Binding a nanobody to an exposed loop of acylphosphatase

A surface loop poses a mixed chemical problem. Its nonpolar side chains favor burial, but its backbone and charged groups need new partners for the water they lose. The site considered here, on acylphosphatase, combined such a loop with neighboring strands bearing aromatic, aliphatic and charged side chains.

Target sequence: MLSRVHIFISGRVQGVFFRSFTRKTAIQLGICGWVRNLRDGRVEVLAEGEKEVLEKFIKKLQIGPEYSKVDDLDITWEDYLGVFKQFIIRY

Starting nanobody sequence: QLQLVESGGGLVQAGGSLRLSCTASGSTYAMGWFRQGPGKEREFVASIRWSDGATYYVDSVKGRFTISRDNAKNTLYLQMNSLKSEDTAVYYCAAALTEDQPGKLHWGKGTRVTVSS

All structures and binding outcomes were predicted by computer from a model's assessment of the interface, and none was measured. Residues are numbered sequentially along each chain, not by an antibody scheme.

In the starting model, the target loop from D79 to K85 met the binder's Y29, A30, F34, R42, F44, S47, R49, Y56, E99, L105 and W107. Binder residues D100 to P102 reached the adjacent strands. Each trial was compared with the baseline, the best design up to that point, and all mutations were in the binder.

Trial 1. G32Y was predicted to diminish binding severely. The glycine had only grazed target L81, and the tyrosine variant could not be placed with confidence. There was probably no room for a ring so close to the loop, and glycine was kept.

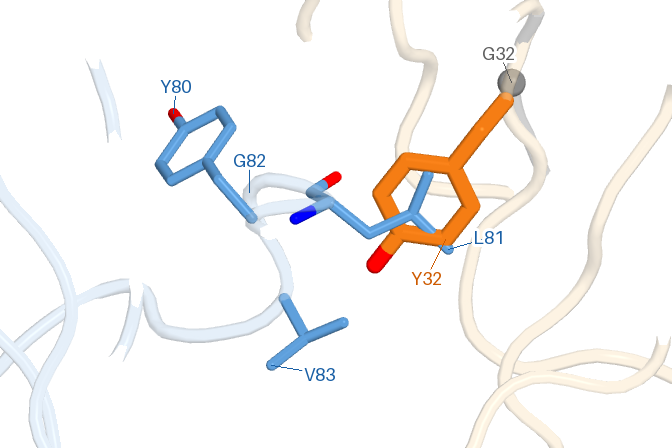
G32Y laid onto the earlier pose beside target Y80 to V83, with the old residue gray, the new one orange and the target blue. Dashes in these pictures mark polar contacts in a single prediction; the text follows the consensus of the predictions, so the two can differ.

Trial 2. R49Y was predicted to be very harmful. The arginine had hydrogen-bonded to the backbone of target G82 and F84 while lying against V83 and K85, and no reliable pose emerged without it. Tyrosine presumably could not replace a guanidinium group able to reach several carbonyls at once.

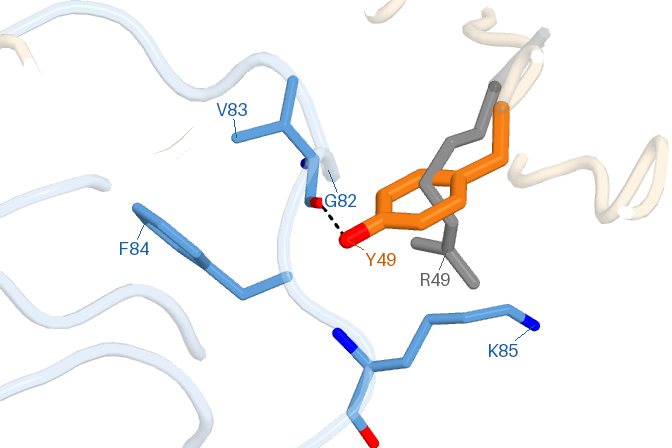
R49Y with target G82, V83, F84 and K85.

Trial 3. E99S/L105I left predicted binding about the same. Serine rested on target F84 as glutamate had, and isoleucine preserved the leucine's contact with target L81 while also touching D79. The pair appeared harmless but was not carried forward.

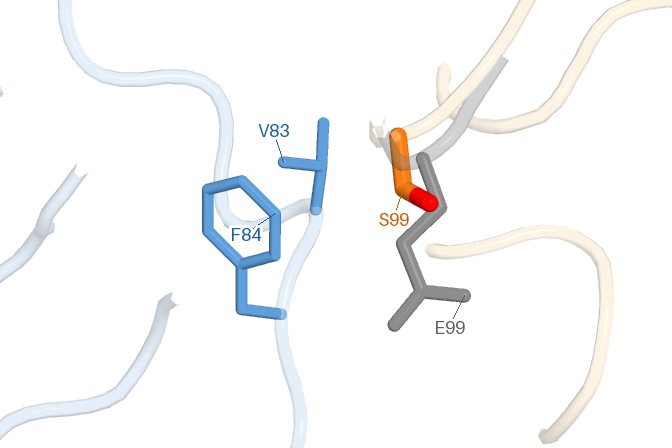
E99S beside target V83 and F84.

Trial 4. With S47L, predicted binding fell sharply. The serine had both touched target L81 and hydrogen-bonded to its backbone, whereas the variant had no dependable pose. Leucine lacks a hydroxyl and is much larger, and either difference could have mattered.

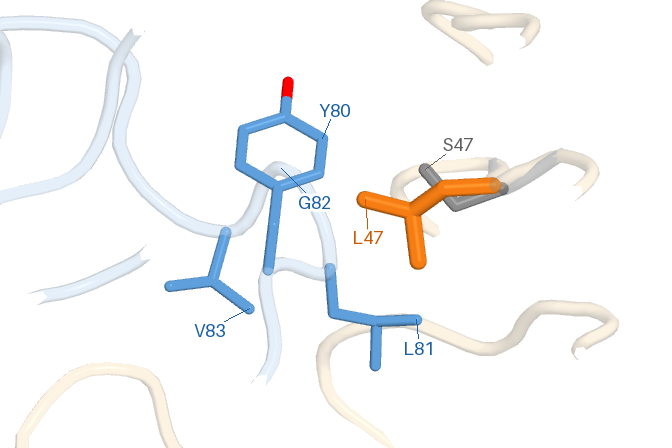
S47L laid onto the earlier pose, with target Y80 to V83.

Trial 5. R49G was predicted to be harmful. Removing the side chain removed the groups that had bonded to target G82 and F84, and the binder's placement became uncertain. Since glycine adds no bulk, the result suggested that the arginine's own interactions were valuable.

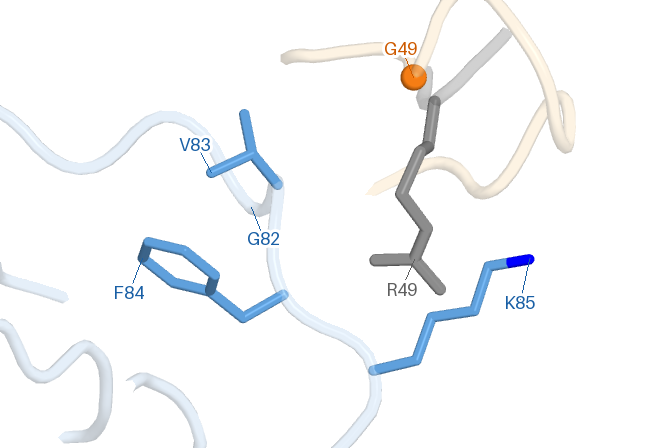
R49G near target G82 to K85.

Trial 6. Y56T was predicted to boost binding and entered the baseline. The tyrosine had lain against target Y80 and G82. Threonine kept the G82 contact and formed hydrogen bonds to the G82 backbone and to K85, so a short polar group seemed to suit this stretch of loop. Nearby, the binder's T55 backbone bonded to target K85, and R49 switched a backbone bond from target G82 to V83, although binder F34 and R42 lost hold of target D79.

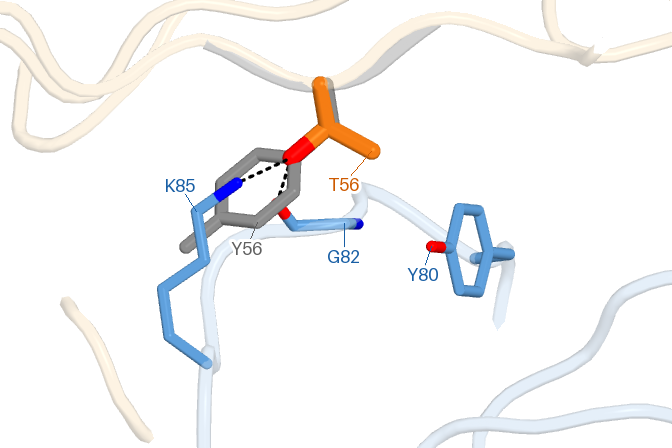
Y56T with target Y80, G82 and K85, the old binder laid onto the new pose.

Trial 7. T56N/Q101H was predicted to diminish binding. Asparagine bonded to target Y80 but gave up the threonine's bonds to G82 and K85. The glutamine had only brushed target R4, and histidine found no lasting partner. The lost bonds were a plausible cause, but the two mutations were not separated.

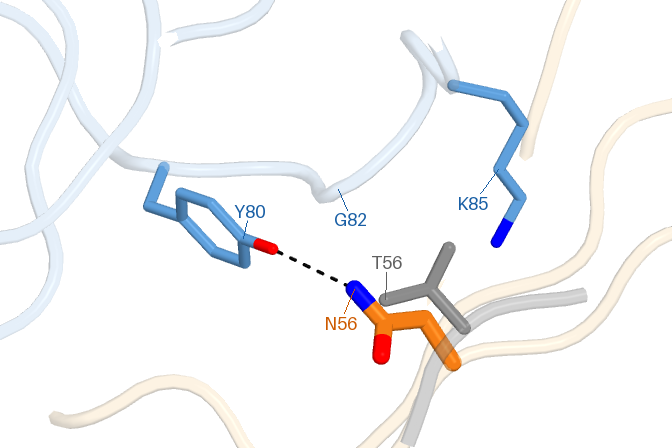
T56N among target Y80, G82 and K85.

Trial 8. S47L, now on the baseline containing T56, was again predicted to be very harmful. The hydroxyl that bonded to the backbone of target L81 was gone, and the complex could not be modelled confidently. Threonine at position 56 evidently did not compensate.

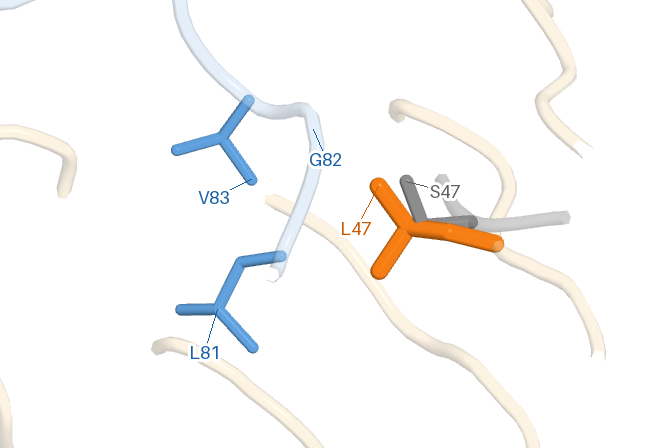
S47L next to target L81, G82 and V83.

Trial 9. For T56W, the prediction was a large loss of binding. The threonine's bonds to target G82 and K85 gave way to an unsettled pose. Together with the earlier tyrosine, this suggested that large rings fitted the position poorly.

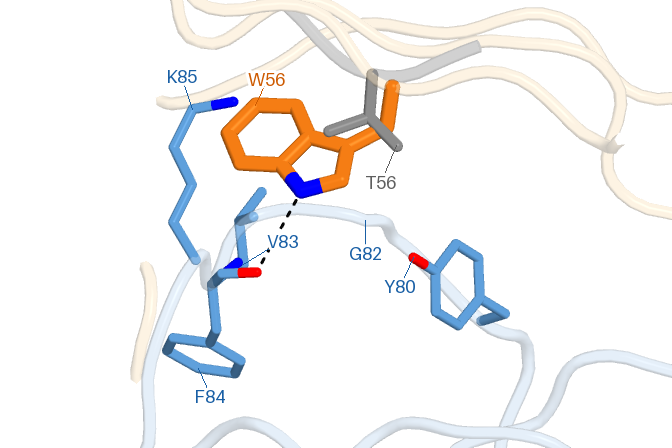
T56W with target Y80 and G82 to K85.

Trial 10. S47V was predicted to be harmful. Valine touched target L81 and G82 but could not make the serine's hydrogen bond. Packing around L81 also changed, with binder A96 gaining contact and F44 and L105 losing it. A nonpolar contact was apparently a poor exchange for the small hydroxyl.

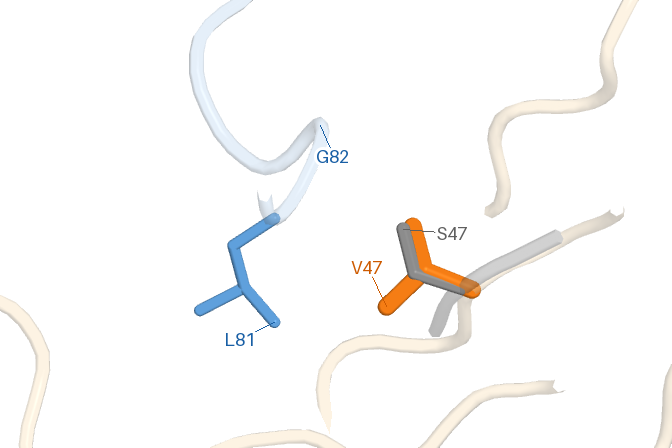
S47V beside target L81 and G82.

Trial 11. A96V/P102N was expected to diminish binding. Valine sat more fully against target L81 than alanine had, while asparagine retained only the faint E78 contact of a proline that had skimmed target H6 and E78. These small changes did not explain the result. Losing the proline's rigidity may have mattered, but neither mutation was tested alone.

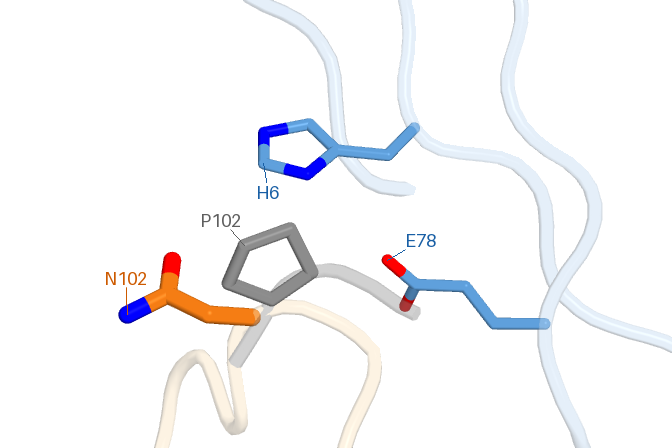
P102N near target H6 and E78.

Trial 12. L105H was predicted to be helpful and joined Y56T in the baseline. Histidine covered target D79 and L81 as leucine had and added a hydrogen bond to the D79 backbone, probably benefiting from a ring that can both pack and bond. The pose shifted as well, restoring the F34 contact and R42 salt bridge with target D79 and moving binder F44 from target L81 to L2. The bonds from binder R49 to target V83 and from binder T55 to target K85 were lost.

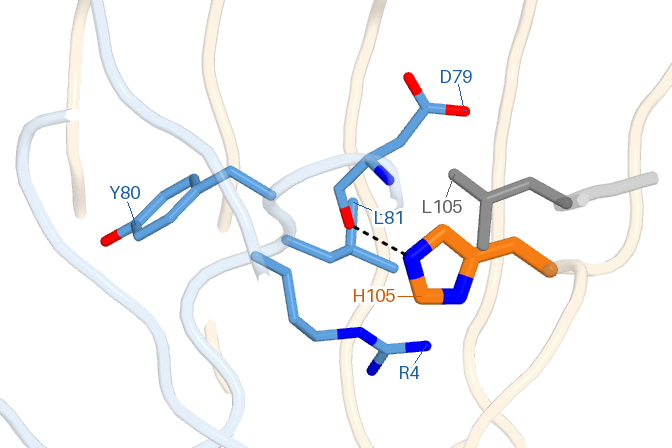
L105H with target R4, D79, Y80 and L81.

Trial 13. S47T was predicted to diminish binding greatly. Threonine retained both the contact with target L81 and the bond to its backbone, so the contacts offered no explanation. Every replacement tried here was larger than serine, however, which suggested that even an added methyl group was hard to accommodate.

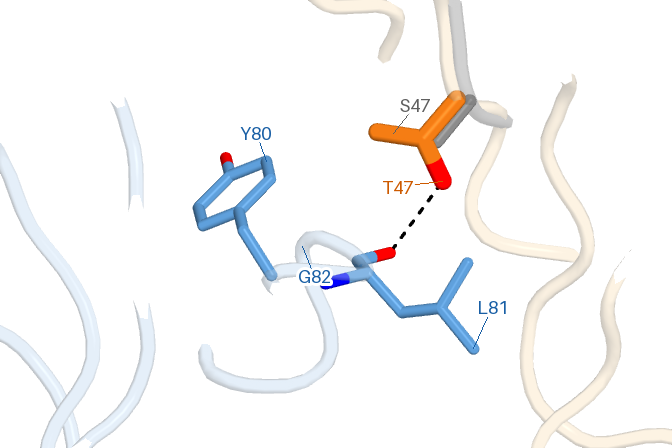
S47T beside target Y80, L81 and G82.

Trial 14. E99G was predicted to be harmless, with no gain, and was not retained. The glutamate had made only glancing contacts with target W34, V83 and F84, and glycine just reached V83. Binder D100 gained a backbone hydrogen bond to target W34 and contact with F84, while binder Y29 left target V83. The side chain at position 99 seemed dispensable.

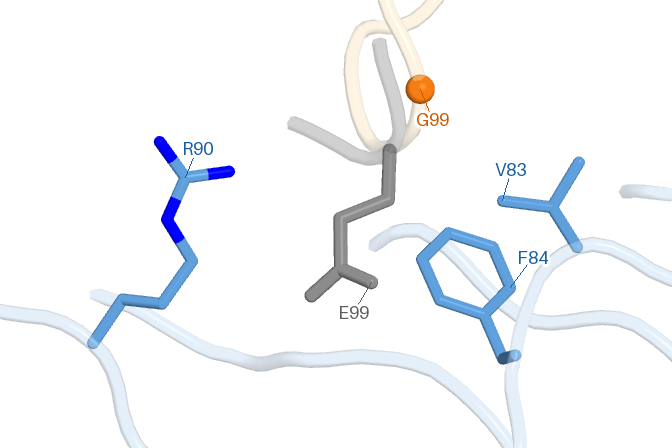
E99G with target V83, F84 and R90.

Trial 15. A96S/D100Y was predicted to boost binding, and both mutations were carried forward. Serine, like alanine, lay at the edge of contact with target L81 and V83. Tyrosine gave up the aspartate's salt bridge to target R90 but stayed against that residue, and its backbone bonded to target W34. An aromatic ring can pair favorably with arginine, although the gain could not be assigned to either mutation alone.

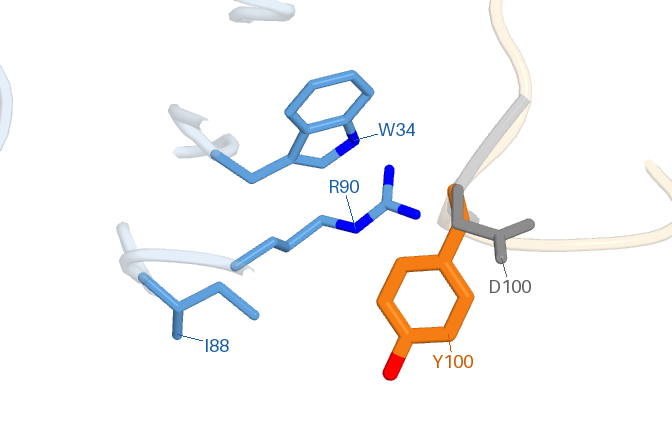
D100Y among target W34, I88 and R90.

Trial 16. R49F/G103H was predicted to be severely harmful. The arginine had bonded to the backbone of target G82 and F84, and the glycine's backbone to target R4 and E78. No trustworthy pose remained. Earlier results made the loss of arginine a likely cause, leaving the effect of G103H unknown.

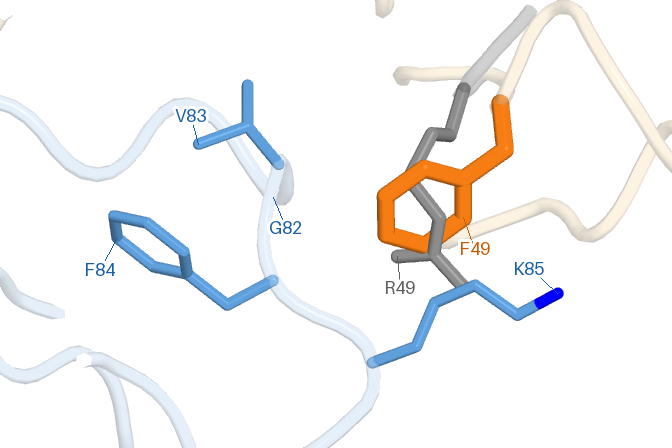
R49F alongside target G82 to K85.

Trial 17. R49K sharply diminished predicted binding. Lysine preserved the charge but made no stable contact in place of the arginine's bonds to target G82 and F84. Neighboring contacts rearranged, with binder F34 and F44 replacing A30 on target L81, and binder T56 bonding to target G82 instead of Y80. The position seemed to need the shape and multiple donors of guanidinium, beyond positive charge.

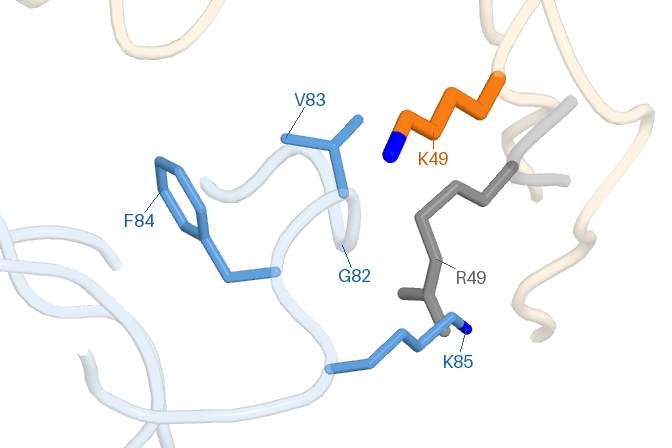
R49K with target G82, V83, F84 and K85.

Trial 18. T56R/S96K was predicted to do great harm. Arginine still touched target Y80 but lacked the threonine's hydrogen bond to it, and lysine reached target L81 while bringing a positive charge close to target R4. Binder R49 moved a bond from target F84 to V83, and binder D52 gained a salt bridge to target K85. Repulsion, lost bonds or both may have outweighed that addition.

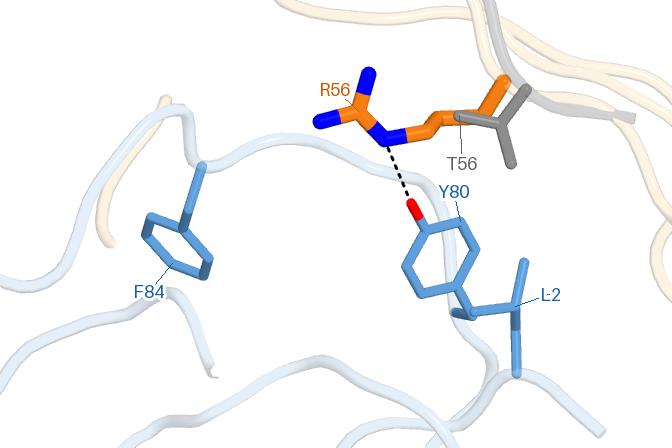
T56R near target L2, Y80 and F84.

Trial 19. Y100F was predicted to be neutral, so tyrosine stayed. Phenylalanine made the same backbone bond to target W34 and the same contact with R90, implying that the tyrosine's hydroxyl contributed little.

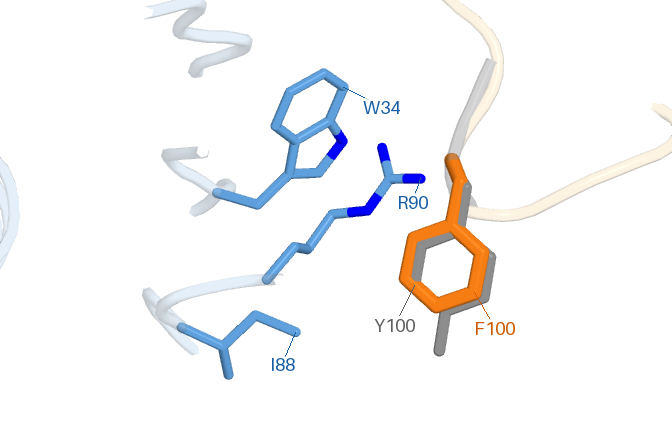
Y100F with target W34, I88 and R90.

The best design overall was Y56T/A96S/D100Y/L105H. Its interface was modelled with confidence, and its predicted binding was far better than that of the starting nanobody.

Final sequence: QLQLVESGGGLVQAGGSLRLSCTASGSTYAMGWFRQGPGKEREFVASIRWSDGATTYVDSVKGRFTISRDNAKNTLYLQMNSLKSEDTAVYYCAASLTEYQPGKHHWGKGTRVTVSS

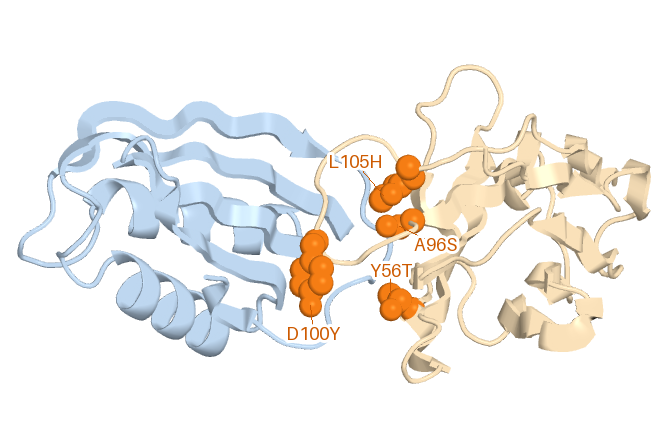
The final complex, with the target pale blue, the binder pale orange and side chains that differ from the start as orange spheres.

Taken together, the predictions favored a binder that covered the target's D79 to K85 loop while hydrogen-bonding to its backbone. On the binder, this meant serine at 47 for target L81, arginine at 49 for target G82 and F84, and histidine at 105 for target D79. A compact threonine suited position 56, where it finally bonded to target Y80. Tyrosine or phenylalanine at 100, tested only alongside S96, suited target R90, while position 99 was tolerant. The predictions disfavored added bulk at binder positions 32 and 47, large rings at 56, and every tested replacement of R49, including lysine. Less certainly, because the mutations came in pairs, they argued against removing binder P102 or placing a positive charge near target R4.